Side-chain swaps at the interface of a minibinder and an archaeal oxidoreductase

The target is the nitroreductase family deazaflavin-dependent oxidoreductase of Crenarchaeota archaeon 13_1_40CM_3_53_5.

Target sequence: MHSQHEGDEGLNTQRFLSASHTFWYRASGGRILTKMHGADVLLLTTTGRKTGKKRTTPLIYVQDGDNLAIVASNGGRDRDPTWWTNLQHNPRAQVQVKRERKTMTAEKAGPEDNVRLWSMLTKAYPAYDDYQKKTKRTIPIVILRPGSE

Starting binder sequence: PLSRPELVERLAALAKSAANGGGGEEEFQRLFREHRRSLVRLYRRYSDDDDDDDDDAVRAIASFYKLYYNYNDQ

Backbone model:
Amino acid sequence: MHSQHEGDEGLNTQRFLSASHTFWYRASGGRILTKMHGADVLLLTTTGRKTGKKRTTPLIYVQDGDNLAIVASNGGRDRDPTWWTNLQHNPRAQVQVKRERKTMTAEKAGPEDNVRLWSMLTKAYPAYDDYQKKTKRTIPIVILRPGSE
Amino acid sequence: PLSRPELVERLAALAKSAANGGGGEEEFQRLFREHRRSLVRLYRRYSDDDDDDDDDAVRAIASFYKLYYNYNDQ
Repeated sequence: MHSQHEGDEGLNTQRFLSASHTFWYRASGGRILTKMHGADVLLLTTTGRKTGKKRTTPLIYVQDGDNLAIVASNGGRDRDPTWWTNLQHNPRAQVQVKRERKTMTAEKAGPEDNVRLWSMLTKAYPAYDDYQKKTKRTIPIVILRPGSE
Repeated sequence: PLSRPELVERLAALAKSAANGGGGEEEFQRLFREHRRSLVRLYRRYSDDDDDDDDDAVRAIASFYKLYYNYNDQ
């Protein structure tokens, strides 16, 4: 008899892949799985609005000076990803880029930054254009700014 | 004997090699079995999800090489 967690083996392949990605990224100290599909990847840790629990998501990003930019695409779905909802209630997040861990503050990109950053992000990961086509939601770009330390 | 950081790096190198057709999956499985308890403990330290049981942890860790083949939901 198999010992099974609630939700069985087919429940959420993407959940296990995301958890696996986060684990190996963290356990290696940011030495592996820092790229996906040729694009750079960070770990974003947000605080759950209702539960206060930490949630970590590996995300493609681009560097923009001292800032980082990420996309709340949710794969082209009509709803924001949970990490963006969390950031709208608590904009401080722990961010790991390779070996560096730091606290950053999130904000939604304004119209001019959105155009520029979308171009940069789609060059890194062209599928974002396809995701935007799947939804009437204007997919937000989120700017992560360094903290005072 | 390998330290935990060296173990993680070794396993990652084997998985990457296997994903690229360079072999190493058998050695990955051997090292995984040899260090299973330590790796599960390490997973729990770095995992956000406190509800995963040991089988879930093993599955998440062992799915690693699939990240190079099948992970496309960004």

All structures and outcomes described here are computed predictions, with no laboratory measurement behind them.

1. The first candidate makes two swaps, P5L and V8I, in helix 1 of the starting binder, which serves as the template until bettered. Pro5 has no consistent partner, while Val8 rests against target Trp24, Ala27 and Ser28. Together the swaps shift predicted binding favorably, and both enter the template. Leu5 meets target Ser28 and Arg31, and Ile8 adds target Phe23 to the contacts valine made. The larger side chains probably bury more surface, although neither swap can be credited alone.

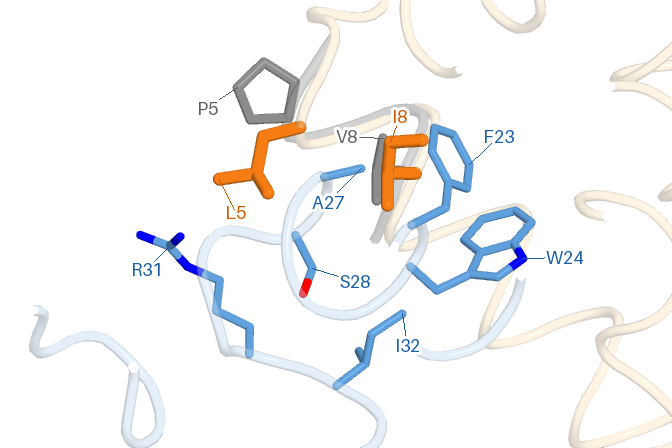
P5L and V8I beside target Phe23, Trp24, Ala27, Ser28 and Arg31, with old side chains in gray, new ones in orange and target residues in blue. The close-ups each come from a single predicted structure, whose polar contacts are dashed; some don't hold up in repeat predictions, and the text doesn't count them.

2. A60I replaces an alanine in binder helix 3 whose only link to the target is a backbone hydrogen bond to Ser20. The variant is predicted to be affinity-enhancing and becomes the template. Ile60 keeps that bond and packs against target Phe16, Ala19 and Ser20, while binder Asp48 loses its packing against target Thr56. The branched side chain likely fills space along the target helix that a methyl group cannot reach.

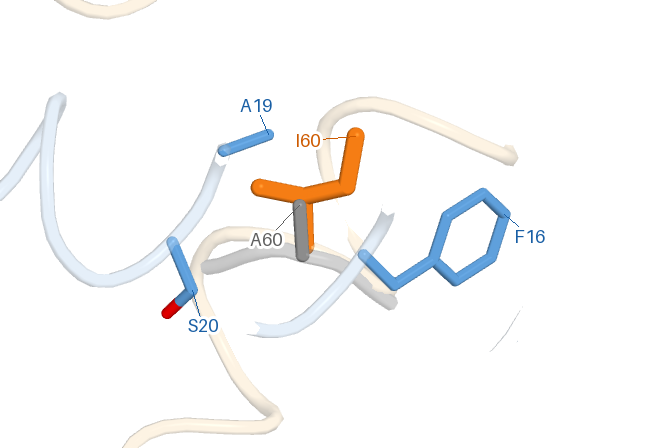
A60I beside target Phe16, Ala19 and Ser20.

3. N70I changes an asparagine in binder helix 3 that only grazes target Leu17 and His37. Modelled affinity stands about level with that of the template, which keeps Asn70. Ile70 does settle against target Leu17, but this nonpolar contact seems too peripheral to matter.

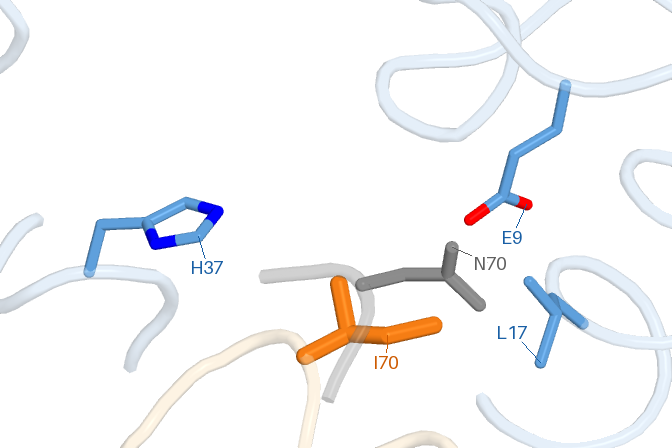
N70I with target Glu9, Leu17 and His37.

4. The binder is altered by Y43V in helix 2, where Tyr43 lies against target Phe23. Its predicted grip loosens, and the tyrosine stays. Val43 still touches Phe23, but neighboring contacts rearrange. Binder Asp56 and Ile60 gain packing against target Phe16 and Phe23, respectively, while binder Ile61 loses its contact with target Phe23 and its backbone hydrogen bond to target Trp24. The large ring may therefore help to seat the adjacent binder helix.

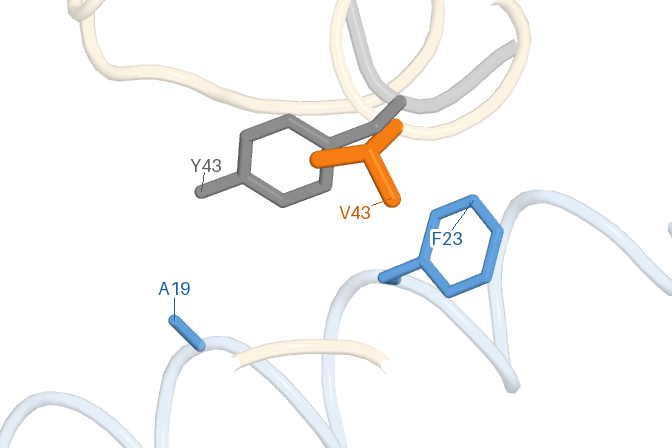
Y43V near target Ala19 and Phe23.

5. D56I removes a charge from binder helix 3, at a residue that just brushes target Phe16 in the template. The swap shifts computed binding very unfavorably and is discarded. The candidate cannot be placed reliably on the target, so its contacts are unknown. The faint original contact does not explain the loss; the aspartate may instead support the binder's local structure.

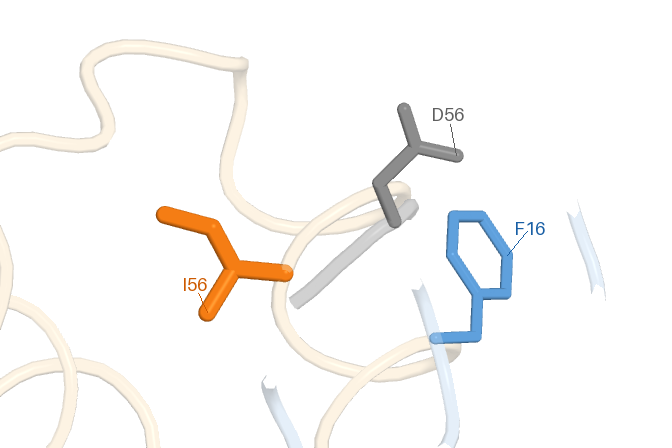
D56I superimposed on the earlier design's pose, beside target Phe16.

6. I60M and Y71D come together in binder helix 3. Ile60 touches target Phe16, Ala19 and Ser20, while Tyr71 packs against target His21 and Met36, with a hydrogen bond to His21 and a backbone hydrogen bond to His37. The variant is predicted to be affinity-lowering, and neither swap is kept. Met60 retains the backbone bond to target Ser20 but stops packing against it, and Asp71 packs and hydrogen-bonds only with target His37. Losing the aromatic ring is a plausible cause, but its effect cannot be separated from that of the methionine.

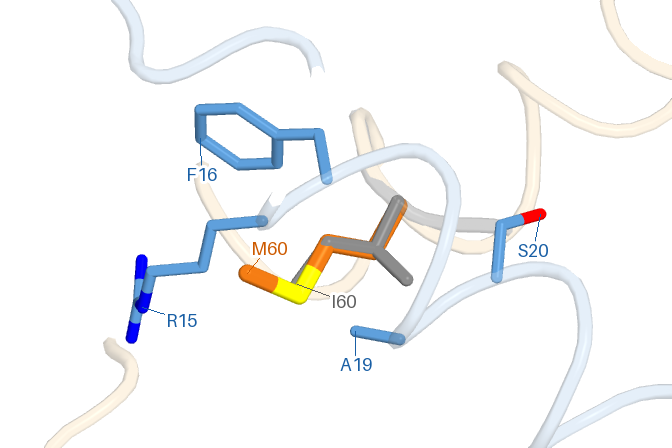
I60M with target Arg15, Phe16, Ala19 and Ser20.

7. I61S replaces an isoleucine in binder helix 3 that lies against target Phe23 and Trp24 and makes a backbone hydrogen bond to the latter. Expected affinity stands far below that of the template, which is retained. No trustworthy bound arrangement emerges. Serine is presumably too small and polar to cover the two aromatic rings.

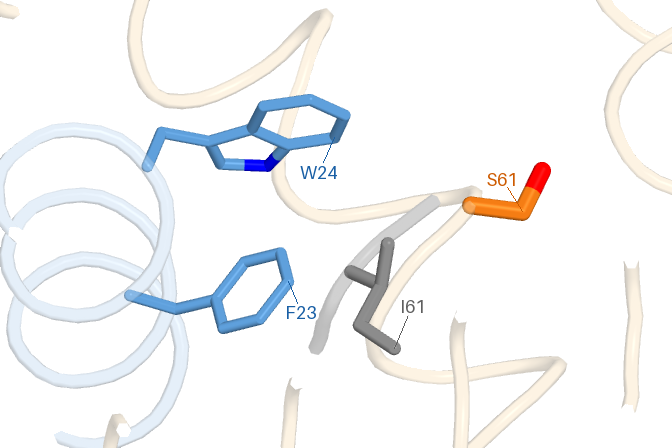
I61S laid onto the earlier design's pose, with target Phe23 and Trp24.

8. The binder receives N72D in helix 3, where Asn72 makes only glancing contact with target His37. Its modelled grip stays much as it was, and the template is unchanged. Asp72 finds no lasting partner on the target, which suggests that the added charge lies outside the working interface.

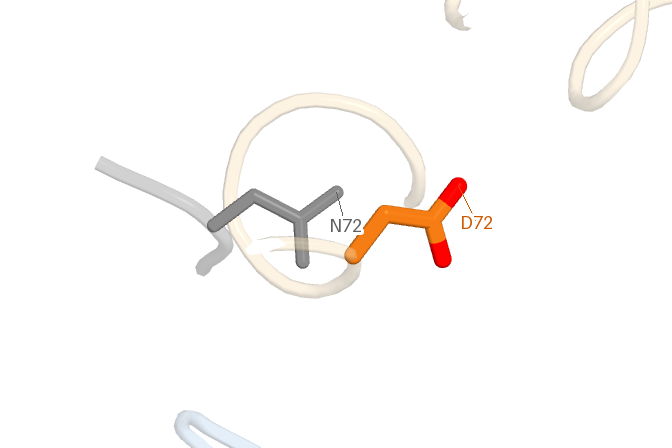
N72D with the old binder laid onto the new pose and no target residue near enough to draw.

9. L11K puts a lysine in binder helix 1, where Leu11 rests on target Trp24. Placed in the template, it shifts predicted binding sharply for the worse and is rejected. The complex is too uncertain for new contacts to be assigned. A likely reason is that leucine belongs to the nonpolar enclosure around the tryptophan, where a charged amine would be costly to bury.

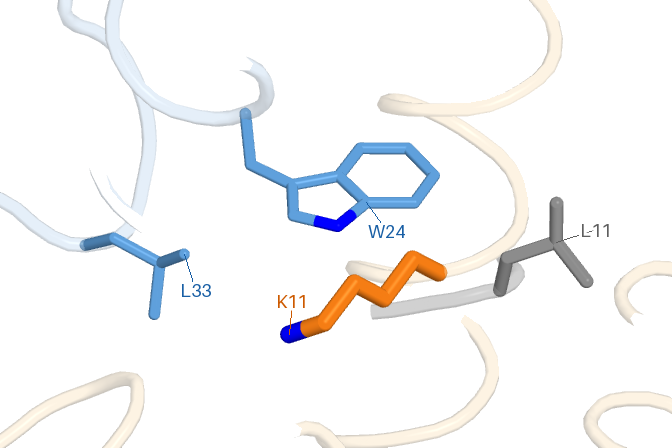
L11K beside target Trp24 and Leu33.

10. I61H returns to the binder isoleucine that covers target Phe23 and Trp24. The variant is computed to be strongly affinity-lowering, so Ile61 remains. As with serine, no dependable placement on the target is found. Since both a small polar group and a larger polar ring fare badly, the site appears to need hydrophobicity and a suitable shape as well as volume.

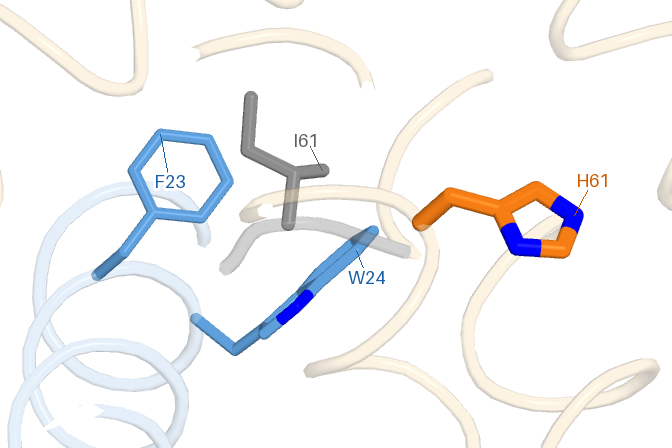
I61H superimposed on the earlier design's pose, next to target Phe23 and Trp24.

11. D48Q changes a binder loop residue that forms a salt bridge with target Arg26, packs against target Lys54 and hydrogen-bonds to the backbone and side chain of target Thr56. Predicted affinity stands roughly level with that of the template, which keeps Asp48. Gln48 preserves only the Lys54 contact. The polar network may yield little net benefit, because such groups must give up favorable interactions with water in order to pair.

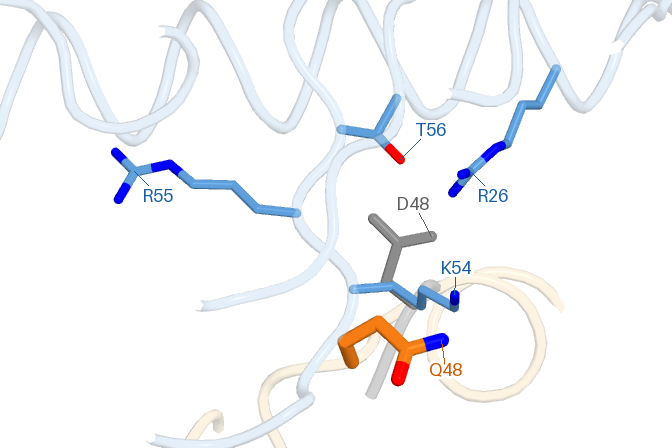
D48Q with target Arg26, Lys54, Arg55 and Thr56.

12. The binder is altered by L67M in helix 3, where Leu67 contacts target Leu17, Ser20 and His21. Its computed grip is essentially unchanged, and the swap is not adopted. Met67 keeps target Ser20 and His21 but exchanges Leu17 for Leu33. One nonpolar contact apparently compensates for the other.

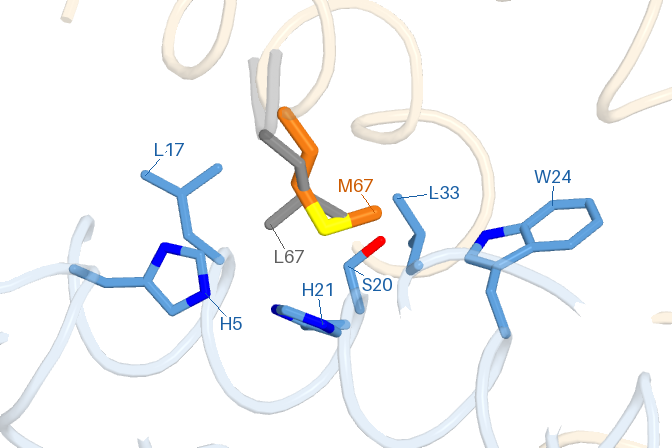
L67M among target Leu17, Ser20, His21, Trp24 and Leu33.

13. I8Y introduces a ring into binder helix 1, where Ile8 touches target Phe23, Trp24, Ala27 and Ser28. The swap produces a large unfavorable shift in modelled binding and is dropped. Despite its size, Tyr8 loses target Phe23 while keeping the other partners. Its long, flat side chain probably fits poorly in a space suited to a compact aliphatic group, though the contacts alone do not account for so large a loss.

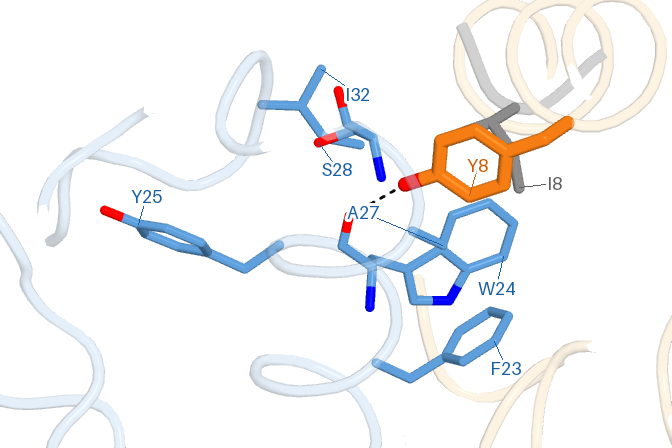
I8Y beside target Phe23, Trp24, Ala27 and Ser28.

14. I8T replaces the same binder isoleucine, seated against target Phe23, Trp24, Ala27 and Ser28, with a smaller branched residue. The variant is predicted to be affinity-lowering, less severely than I8Y, and the template keeps Ile8. Thr8 reaches only target Trp24 and Ser28. It likely preserves some of the fit, but covers less surface and brings a hydroxyl to a mostly nonpolar patch.

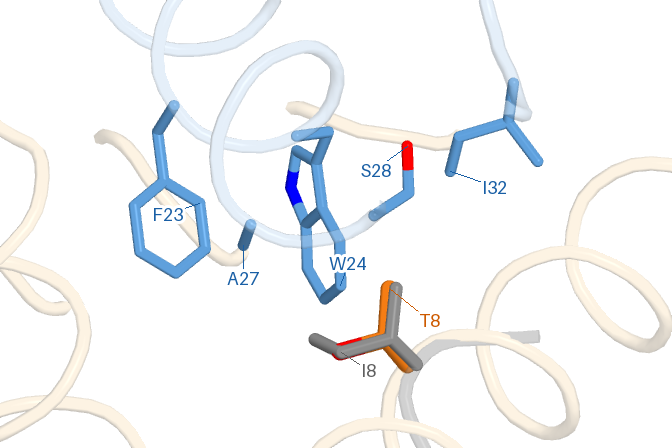
I8T with target Phe23, Trp24, Ala27, Ser28 and Ile32.

15. D48A truncates the binder loop aspartate that engages target Arg26, Lys54 and Thr56. Expected affinity stands about level with that of the template, which is left as it is. Ala48 makes no persistent contact with the target. Together with D48Q, this suggests that the position contributes little, however well connected the aspartate looks.

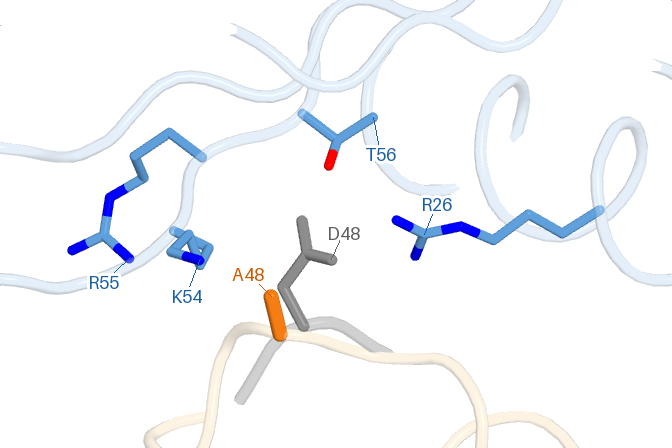
D48A near target Arg26, Lys54, Arg55 and Thr56.

16. The binder is altered by F64I in helix 3, where Phe64 lies against target Trp24 and Leu33. Its predicted grip tightens greatly, and the candidate becomes the template. Ile64 keeps both partners, while binder Ala12 gains contact with target Trp24 and binder Asp56 with target Phe16. These gains elsewhere suggest that removing the bulky ring lets helices 1 and 3 settle more closely onto the target.

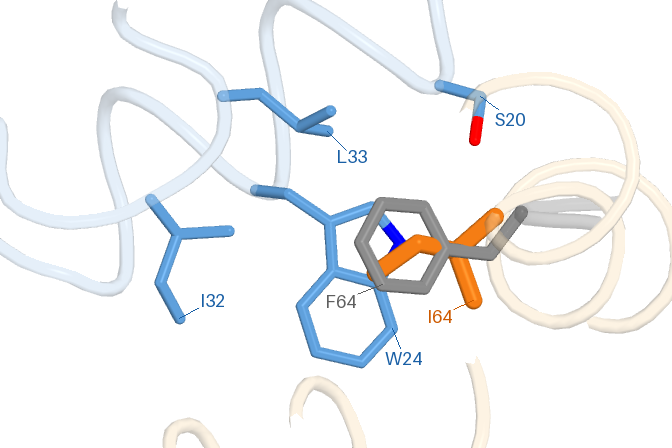
F64I among target Ser20, Trp24, Ile32 and Leu33.

The best design overall carries P5L, V8I, A60I and F64I. It is predicted to bind far better than the starting binder, and its interface is modelled with confidence.

Final binder sequence: PLSRLELIERLAALAKSAANGGGGEEEFQRLFREHRRSLVRLYRRYSDDDDDDDDDAVRIIASIYKLYYNYNDQ

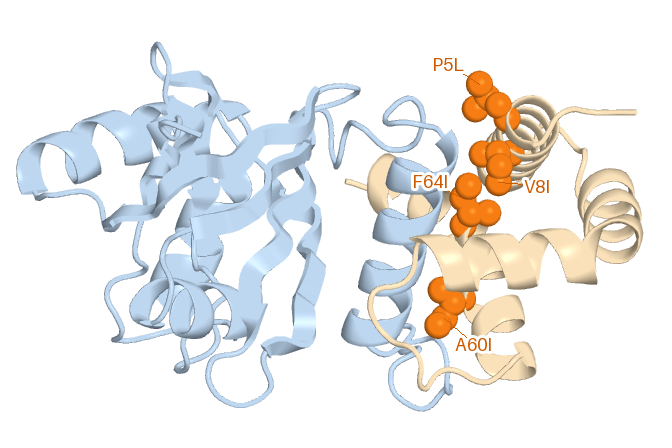
The whole final complex, with the target in pale blue, the binder in pale orange and side chains that differ from the start as orange spheres.

The predictions favor a binder that surrounds target Phe23 and Trp24 with closely fitting nonpolar side chains. On the binder, this means isoleucine at positions 8, 61 and 64, leucine at 11, and tyrosine in preference to valine at 43. Binder Ile60 extends the packing along the target helix to Phe16, Ala19 and Ser20. Size has to suit each site, since position 60 benefits from a larger residue and position 64 from a smaller one. Binder Leu5 and Tyr71 are reasonable to keep, although each is tested only in a paired swap, and Asp56 is strongly preferred to isoleucine for reasons its contacts leave unclear.

The predictions disfavor polar or charged replacements at binder positions 8, 11 and 61, and the aromatic rings examined at 8 and 64. They are largely indifferent to the swaps made at binder positions 48, 67, 70 and 72, even those that remove the salt bridge to target Arg26. Modelled affinity thus appears to rest mainly on how well hydrophobic side chains fit around the target helix.